# Reading an interface: a small binder on a helix-turn-helix domain

The binder covers a mostly greasy patch on the target, a helix-turn-helix domain from Lachnospira eligens. Isoleucines, a valine and a leucine supply most of the patch. Charged residues, a tyrosine and exposed backbone lie around them.

Target sequence: MTVNERIFDLMEKKNIKYADLARYLDVRNNVITNWYNRGTEPPIKYIVPICELLGVSIYELLDIQDCTDKKILDAYYAASSGTQEAVRKLLDIPEDQDKKSLSSKIG

The starting binder is a 64-residue minibinder that lays two helices, joined by a loop, across this patch.

Starting binder sequence: SRREQEEELAEVIMTLIRRGIASFEQAIQVAFKLAREYGVYGDASPEETEARVMAIAEELRRRQ

Co-folded model of the target and the binder:
């Protein structure tokens, strides 16, 4: 689910060749194959051109939901501590464990 | 480096604006996601990361 994985998955699905991407970005083919082989994220400057060649929005490539994520985070941090705790339980988000003495649980 | 990645974030914001793909608000959301995905600010909170990204966008708006 990394940006790297989404890029190469889309290239496979759309039958876009490494040479086509390399030409579009004005880099040598081995730059593209190295990203794939090493699992490295392409430099941020290439993200927009990559979206253009793949025919996807930058929102799709980055898996950005509608602006709801910011609204949820803002509402969460503005809420009372009781409400924050209830939200963590509903979303199954664990509490910070380093504040309690450990008893018998192992990792 | 962080400085290099911040310059690239600024370039993404400006590119989205120039091409009419995004408002400044939308471009900030994209840059925020990129900053988090790439770990540009390391251990910073989401709020601190957003503030830094907004500062970049504000500087770009002033220069337009």
């Amino acid at each position: 689910m990394t940006v790297n994985e989404r890029i190469f998955d889309l290239m496979e699905k759309k039958n876009i060749k490494y040479a086509d991407l390399a030409r579009y970005l004005d880099v040598r083919n081995n730059v593209i194959t190295n990203w794939y082989n090493r699992g490295t994220e392409p430099p941020i400057k290439y993200i927009v051109p990559i979206c253009e060649l793949l025919g996807v929005s930058i929102y799709e490539l980055l898996d950005i939901q509608d602006c709801t994520d910011k609204k949820i985070l803002d509402a969460y941090y503005a809420a009372s501590s009781g409400t924050q705790e209830a939200v963590r339980k509903l979303l199954d988000i664990p509490e910070d464990q380093d504040k309690k003495s450990l008893s018998s649980k192992i990792g | 480096s962080r400085r290099e990645q911040e310059e690239e974030l600024a370039e993404v914001i400006m590119t989205l604006i120039r091409r009419g793909i995004a408002s400044f608000e939308q471009a900030i959301q994209v840059a925020f996601k990129l900053a988090r995905e790439y770990g540009v600010y390391g251990d910073a909170s989401p709020e601190e990361t957003e503030a830094r990204v907004m500062a970049i966008a504000e500087e770009l708006r002033r220069r337009q």

Structures and outcomes here are computed, not measured: a prediction model scores the interface of each mutant, and comparing those scores gives the effect of its mutations.

In the starting model, binder helix 1 sets Gln5, Glu8 and Leu9 against target Ile44, Val12 and Thr15 against Val48, and Leu16 against Ile58. Its Arg19 forms a salt bridge with target Glu52. On helix 2, Gln26 and Val30 cover Tyr59, Leu34 sits between Ile47 and Leu62, Lys33 lies along Leu62 and Ile64, and Glu37 touches Val3. Tyr38 rests on Glu41, Pro42 and Ile44, and its side chain hydrogen-bonds to the backbone of Pro42.

Each mutant below is built from the running best and compared with it.

## 1. Q5W and R19H

Both positions are on binder helix 1. What happens when Gln5 becomes tryptophan and Arg19 becomes histidine?

Result: Computed binding goes down sharply, and the running best stays. Trp5 still covers target Ile44, but His19 has no steady partner where Arg19 paired with Glu52. Glu8 also loses its contact with Lys45. Histidine is mostly neutral, so the lost charge pairing probably contributes.

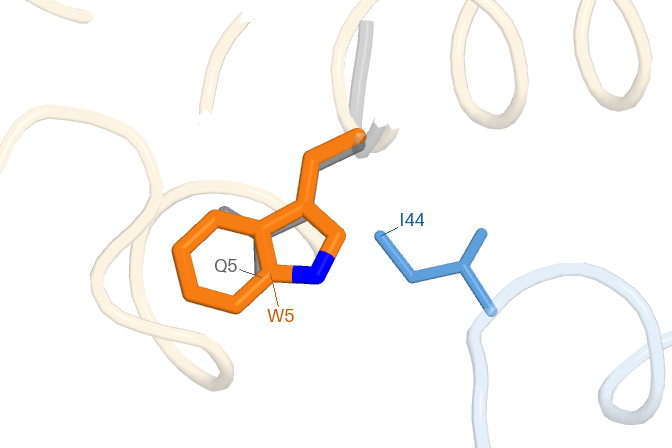
Q5W beside target Ile44, with the old side chain in gray, the new one in orange and the target in blue. Here and below, any dashes link polar atoms that lie close in one sampled model; only those that persist from model to model count as bonds in the text.

## 2. L9F, I21T and L34Y

Leu9 is on helix 1, Ile21 in the loop and Leu34 on helix 2. Can the interface take these three together?

Result: Predicted affinity falls by a large margin, so none is kept. Leu9 covers target Ile44, Leu34 covers Ile47 and Leu62, and Ile21 only grazes Tyr59. The mutant has no reliable modelled placement, so its new contacts can't be read. Tyrosine's added bulk and polarity may suit the greasy site at 34 poorly, but the three effects are not separated.

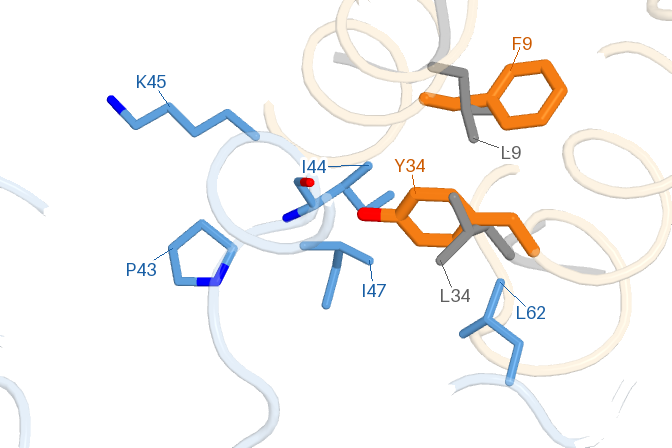
L34Y and L9F laid onto the earlier pose, near target Pro43, Ile44, Lys45, Ile47 and Leu62.

## 3. R19H and A22F

R19H returns, now with a large aromatic in place of the loop's Ala22. Does the new ring make up for the arginine?

Result: No; computed binding goes down plainly, and the running best is unchanged. Phe22 does gain contact with target Ile58 and Tyr59, and Gln29 reaches Ile64. His19, however, only grazes Val48 and Glu52. The likely cost is again the missing positive charge opposite Glu52, which extra greasy contact does not offset.

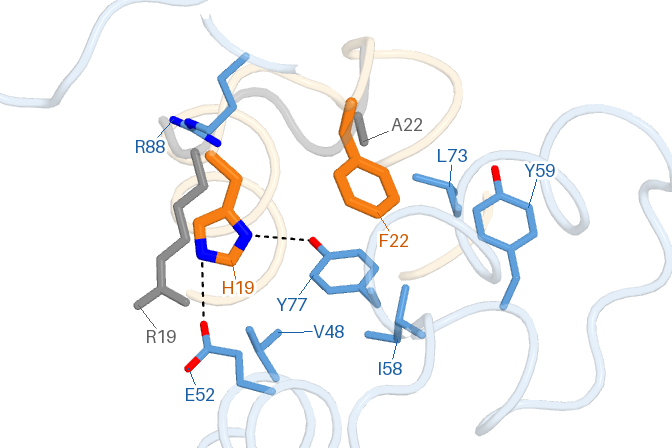
R19H and A22F with the old binder laid onto the new pose, near target Val48, Glu52, Ile58 and Tyr59.

## 4. R2E and I21E

Arg2, near the start of helix 1, touches nothing on the target. Ile21 in the loop only grazes Tyr59. What do two glutamates do here?

Result: Computed binding goes up, and both mutations carry forward into a new running best. Glu2 still makes no steady contact. At position 21 the binder's backbone now hydrogen-bonds to target Tyr59. That bond may help, but it does not come from the new side chain, and the contacts don't show how the gain divides between the two mutations.

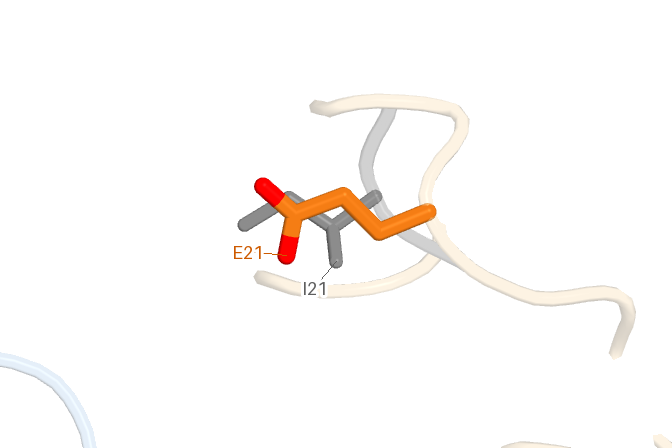
I21E in the binder loop, with no target residue close enough to be drawn.

## 5. E6K, T15I and Q29R

Glu6 and Thr15 are on helix 1 and Gln29 is on helix 2. How does the interface respond to two added positive charges and a greasier residue at 15?

Result: Predicted affinity drops heavily, and the mutant is set aside. Lys6, like Glu6, touches nothing. Ile15 loses Thr15's light contact with target Val48, while Arg29 grazes Ile64 and Asp69. The binder shifts: Gln26 gains Tyr59, but Leu9 loses Ile44. The shift probably matters more than any single contact, though its cause is unclear.

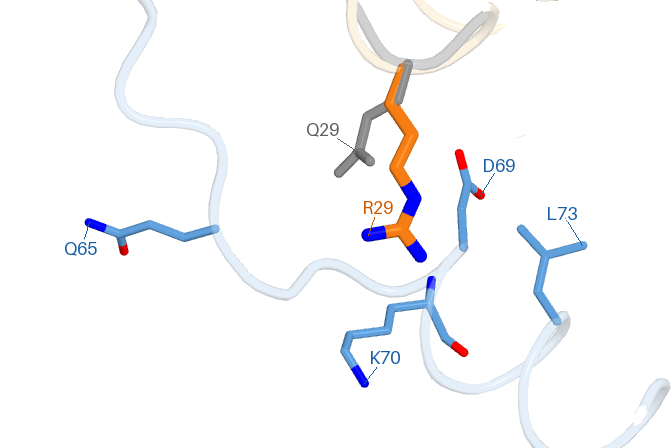
Q29R with the old binder laid onto the new pose, near target Gln65, Asp69, Lys70 and Leu73.

## 6. E8R, L16F and L34K

In the running best, Glu8 on helix 1 lies against target Ile44 and Lys45, and its side chain hydrogen-bonds to the backbone of Lys45. Leu16 covers Ile58 and Leu34 covers Ile47 and Leu62. What if all three change?

Result: Computed binding goes down by a wide margin, and nothing is kept. The model no longer settles on a placement. Arg8 would put positive charge near Lys45, and Lys34 would put it among greasy residues; both are plausible costs, though the trial can't separate them.

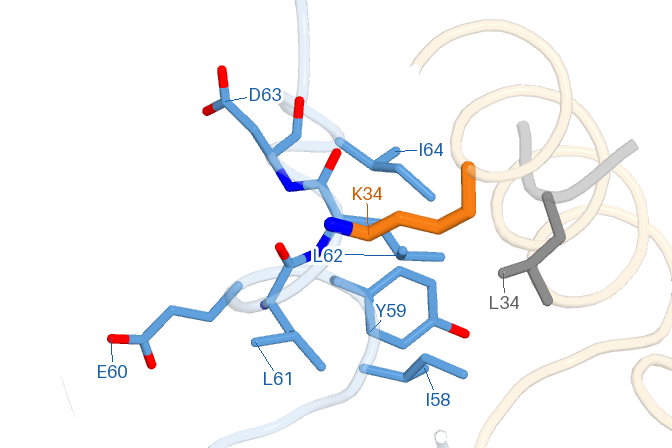
L34K laid onto the earlier pose, near target Ile58, Tyr59, Leu62 and Ile64.

## 7. L16I and L34F

Here both replacements stay greasy: isoleucine at 16 on helix 1 and phenylalanine at 34 on helix 2. Is keeping the character enough?

Result: It is not; predicted affinity falls steeply, and the running best holds. Ile16 still meets target Ile58, and Phe34 touches more than Leu34 did: Ile44, Ile47, Ile58 and Leu62. But the binder moves, and Gln5 loses Ile44 while Tyr38 loses Pro43. The changed shapes probably disturb the fit, despite the added contacts.

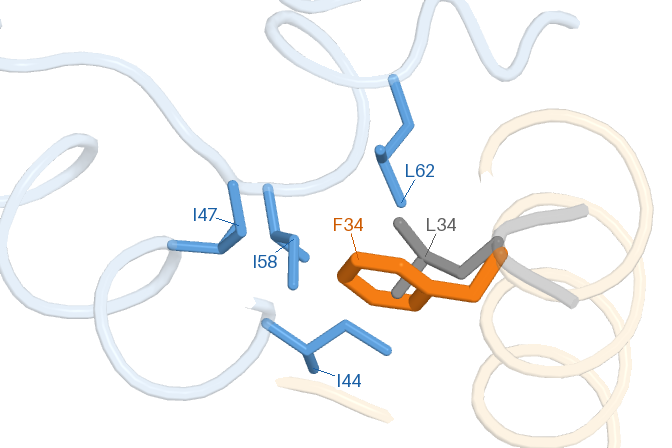
L34F with the old binder laid onto the new pose, near target Ile44, Ile47, Ile58 and Leu62.

## 8. E8M, T15M and L34Y

Methionine replaces Glu8 and Thr15 on helix 1, and tyrosine replaces Leu34 on helix 2. Which way does the prediction move?

Result: Computed binding goes down strongly, and the mutant is dropped. No dependable placement emerges. Met8 can't supply Glu8's negative charge beside target Lys45 or its hydrogen bond to that residue's backbone, a likely part of the loss. The shares of T15M and L34Y stay unknown.

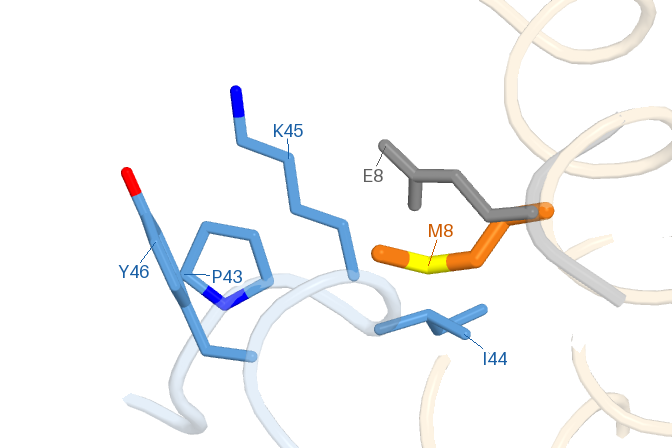
E8M laid onto the earlier pose, near target Pro43, Ile44, Lys45 and Tyr46.

## 9. R19V, A22V and Y38W

Arg19 is on helix 1, Ala22 in the loop and Tyr38 on helix 2. Can greasier side chains at all three places serve as well?

Result: Predicted affinity falls clearly, and the running best remains. Val19 has no steady contact, so the salt bridge with target Glu52 is gone. Val22 gains Tyr59, and Trp38 spreads over Val3, Ile44, Ile47 and Leu62 while keeping its hydrogen bond to the Pro42 backbone. The backbone bond from Glu21 to Tyr59 disappears. Valine's lack of charge is the simplest partial explanation.

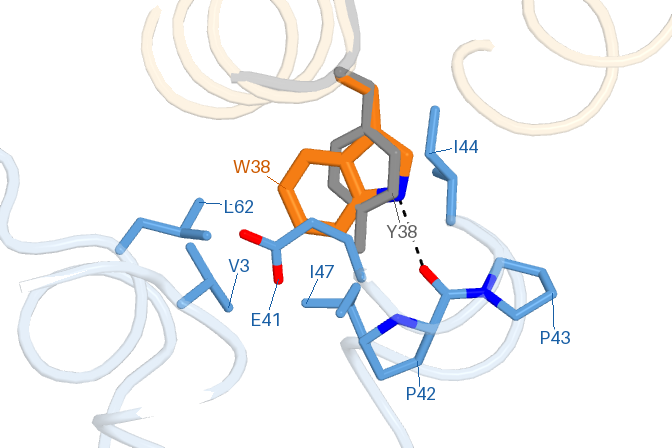
Y38W with the old binder laid onto the new pose, near target Val3, Glu41, Pro42, Ile44 and Leu62.

## 10. E8R, L16K and K33V

Two positive charges arrive on helix 1, at 8 and 16, and one leaves helix 2, at 33. Does the exchange pay?

Result: Computed binding goes down greatly, and no mutation is retained. The placement is unreliable, so only the old contacts are informative: Glu8 at target Lys45, Leu16 on Ile58, and Lys33 along Leu62 and Ile64. A charged lysine probably suits the greasy spot at Ile58 badly. The effect of K33V alone can't be told.

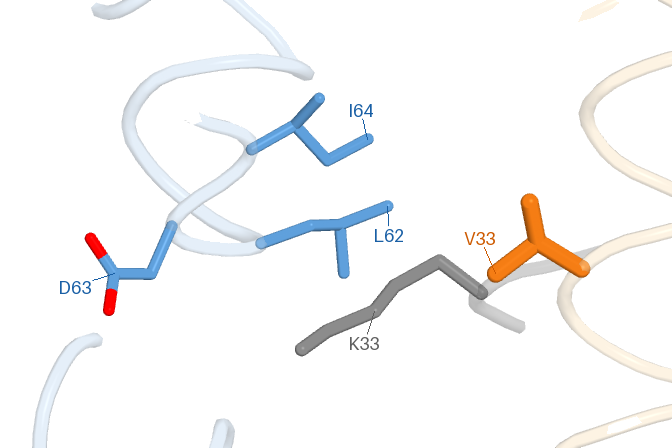
K33V laid onto the earlier pose, near target Leu62, Asp63 and Ile64.

## 11. L16W and Y38F

Leu16 becomes the much larger tryptophan, and Tyr38 loses only its hydroxyl group. How much does that matter?

Result: A great deal for the pair, as predicted affinity drops far below the running best, which stands. Trp16 still touches target Ile58. Phe38 keeps Glu41 and Ile44 and gains Ile47, but loses Pro42, Pro43 and the hydrogen bond to the Pro42 backbone. Phenylalanine has no hydroxyl with which to make that bond, a probable part of the cost.

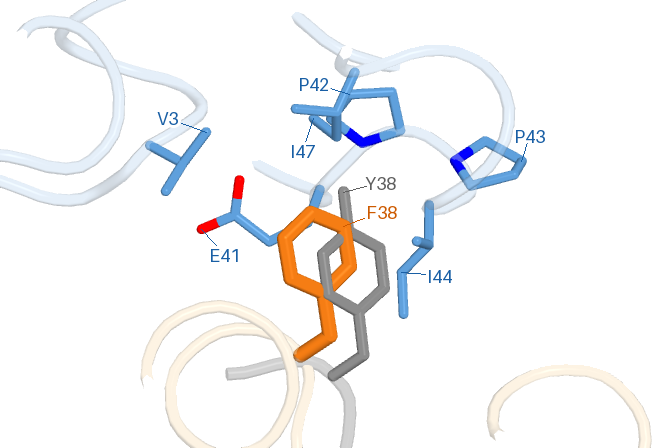
Y38F near target Val3, Glu41, Pro42, Pro43, Ile44 and Ile47.

## 12. Q5L, Q29A and E37Q

Gln5 is on helix 1; Gln29 and Glu37 are on helix 2. Glu37 now sits near target Glu41, a like charge. Does neutral glutamine there help the mutant?

Result: Not in this company: computed binding goes down, and the running best stays. Gln37 grazes target Val3 and Leu62, Ala29 still grazes Ile64, and Leu5 only skims Ile44. Glu8 gains a hydrogen bond to the Ile44 backbone. The weaker contact at 5 may count against the mutant, but relief of the charge clash is not tested alone.

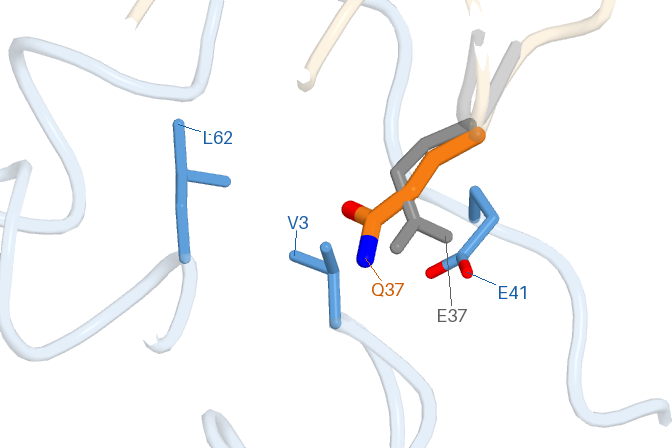
E37Q near target Val3, Glu41 and Leu62.

## 13. E8V and V12M

These helix 1 neighbors both face the target. What follows from a greasy residue at 8 and a longer one at 12?

Result: Predicted affinity plunges, and both mutations are discarded. Val8 keeps target Ile44 but loses Lys45 and the hydrogen bond to its backbone. Met12 holds Val48 and adds Ile44, Leu34 also gains Ile44, and Gln5 loses it. Valine can't replace glutamate's charge or hydrogen bonding, which probably outweighs the added greasy contact.

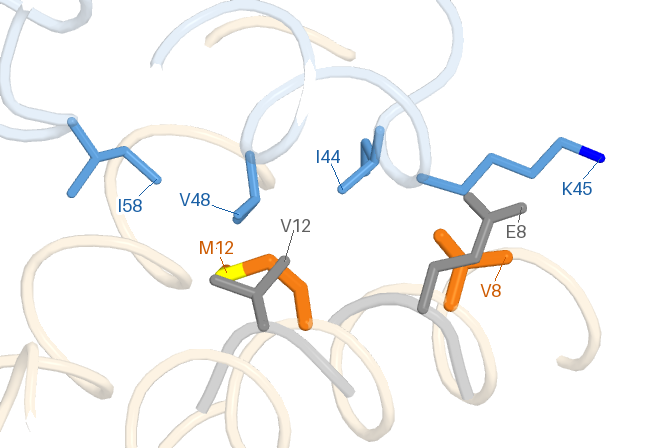
V12M and E8V near target Ile44, Lys45, Val48 and Ile58.

## 14. Q5E and E37I

A negative charge appears at 5 on helix 1, and another leaves 37 on helix 2. Where does the prediction go?

Result: Computed binding goes up, and both mutations join the running best. Glu5 still rests on target Ile44. Ile37 lies against Glu41, where Glu37 had brought a like charge. The binder shifts, and Gln26 gains a hydrogen bond to Asp69. Removing the repulsion is a reasonable partial explanation, but Q5E comes along with it.

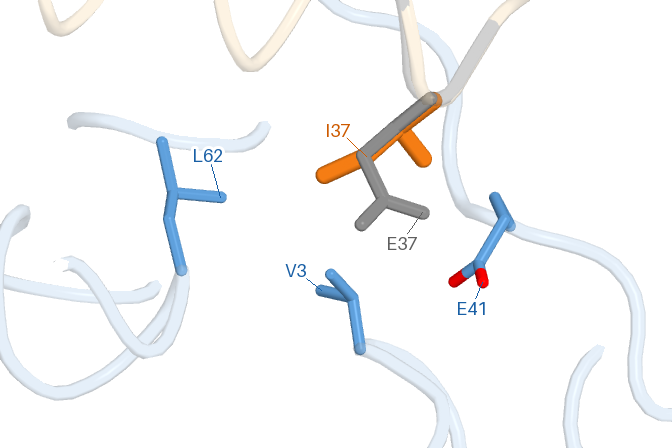
E37I with the old binder laid onto the new pose, near target Val3, Glu41 and Leu62.

## 15. S23N, F24R and V40L

Ser23 and Val40 are in loops, and Phe24 begins helix 2. Only Val40 comes near the target, grazing Ile44. Can such peripheral changes matter?

Result: They do; predicted affinity rises, and all three mutations are carried forward. Asn23 and Arg24 touch nothing, and Leu40 still only grazes target Ile44. Elsewhere, Gln26 regains Tyr59 but loses its bond to Asp69, while Glu5 and Leu9 lose Ile44. These contacts don't explain the gain.

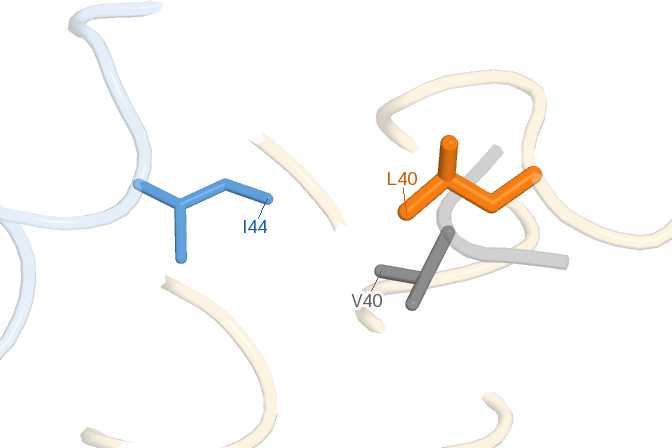
V40L near target Ile44.

## 16. A22I and Y38W

Isoleucine replaces the loop's Ala22, and tryptophan returns at 38, this time with Arg19 intact. Is the outcome kinder?

Result: Computed binding goes down severely, and the running best is kept. Ile22 gains target Tyr59. Trp38 gains Ile47 and keeps its hydrogen bond to the Pro42 backbone, but no longer rests on Pro42 itself. The binder shifts and loses the backbone bond from Glu21 to Tyr59. The added bulk probably upsets the fit, though either mutation could be responsible.

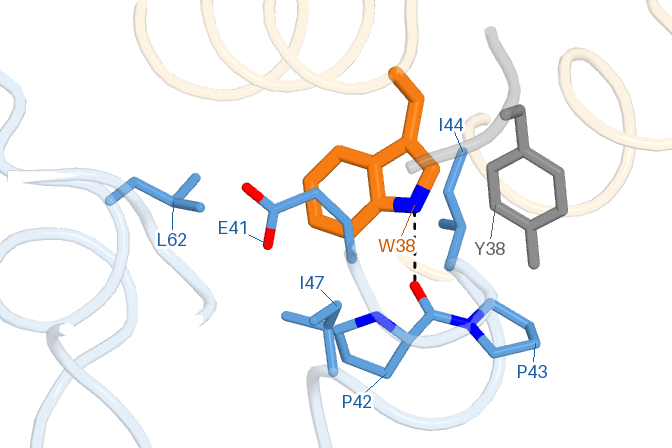
Y38W with the old binder laid onto the new pose, near target Glu41, Pro42, Ile44, Ile47 and Leu62.

## 17. L16H, E21R and L34R

Leu16 and Leu34 cover target Ile58 and Leu62, while the backbone at Glu21 bonds to Tyr59. What do three more polar or charged replacements do?

Result: Predicted affinity collapses relative to the running best, which stands. The model finds no trustworthy placement. Histidine and arginine are poor matches for the greasy surfaces that the two leucines cover, a likely cause, with the part played by E21R unresolved.

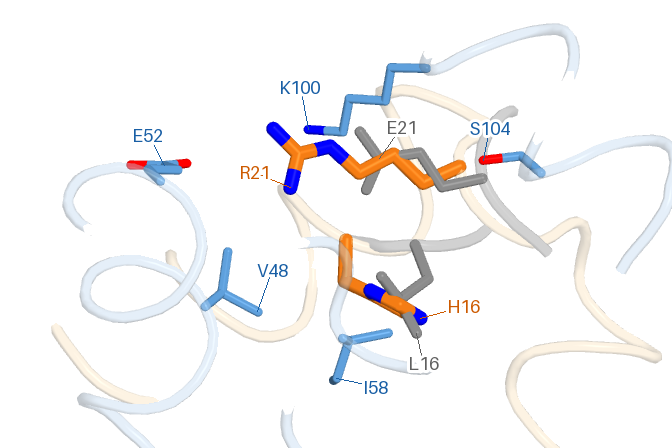
E21R and L16H laid onto the earlier pose, near target Val48, Glu52 and Ile58.

## The final design

The overall best is the mutant from trial 15. It carries R2E, Q5E, I21E, S23N, F24R, E37I and V40L, and its computed binding is far above the start.

Final binder sequence: SEREEEEELAEVIMTLIRRGEANREQAIQVAFKLARIYGLYGDASPEETEARVMAIAEELRRRQ

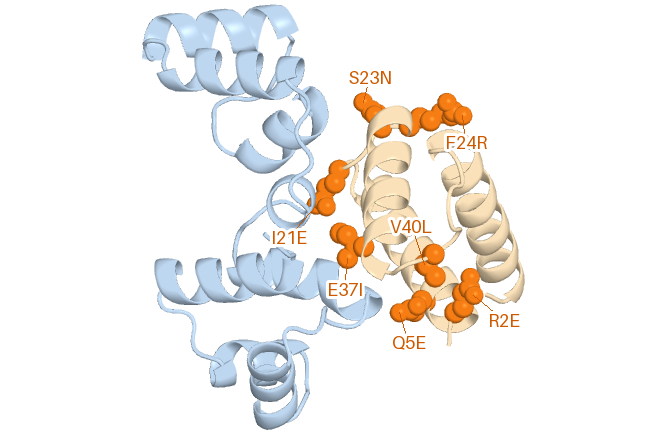
The whole final complex, with the target in pale blue, the binder in pale orange and the changed side chains as orange spheres.

## What this target wants from a binder

The predictions favor a greasy center with well-placed polar contacts around it. Leucine at 16, on target Ile58, and at 34, on Leu62, is the safest choice: every mutant that changes either falls far behind, even with other greasy residues, though always alongside other mutations. Val12 belongs to the same core, facing Val48.

Around that core, position 8 favors glutamate, which sits by Lys45 and bonds to the target backbone; arginine, methionine and valine all appear in much weaker mutants. Position 19 favors arginine opposite Glu52, since histidine and valine lose the steady salt bridge. Position 38 favors tyrosine, which combines ring contact with a hydrogen bond to the Pro42 backbone. Tryptophan can keep that bond, yet both mutants carrying it do worse.

At 37, near Glu41, isoleucine appears in a gain, whereas glutamine appears in a loss; their partner mutations leave some doubt. At 22, small alanine looks prudent, because larger residues gain contact with Tyr59 but never come with better predicted affinity. The broader lesson is to avoid charge in the greasy center, like charges facing each other, and bulk added only to gain contacts.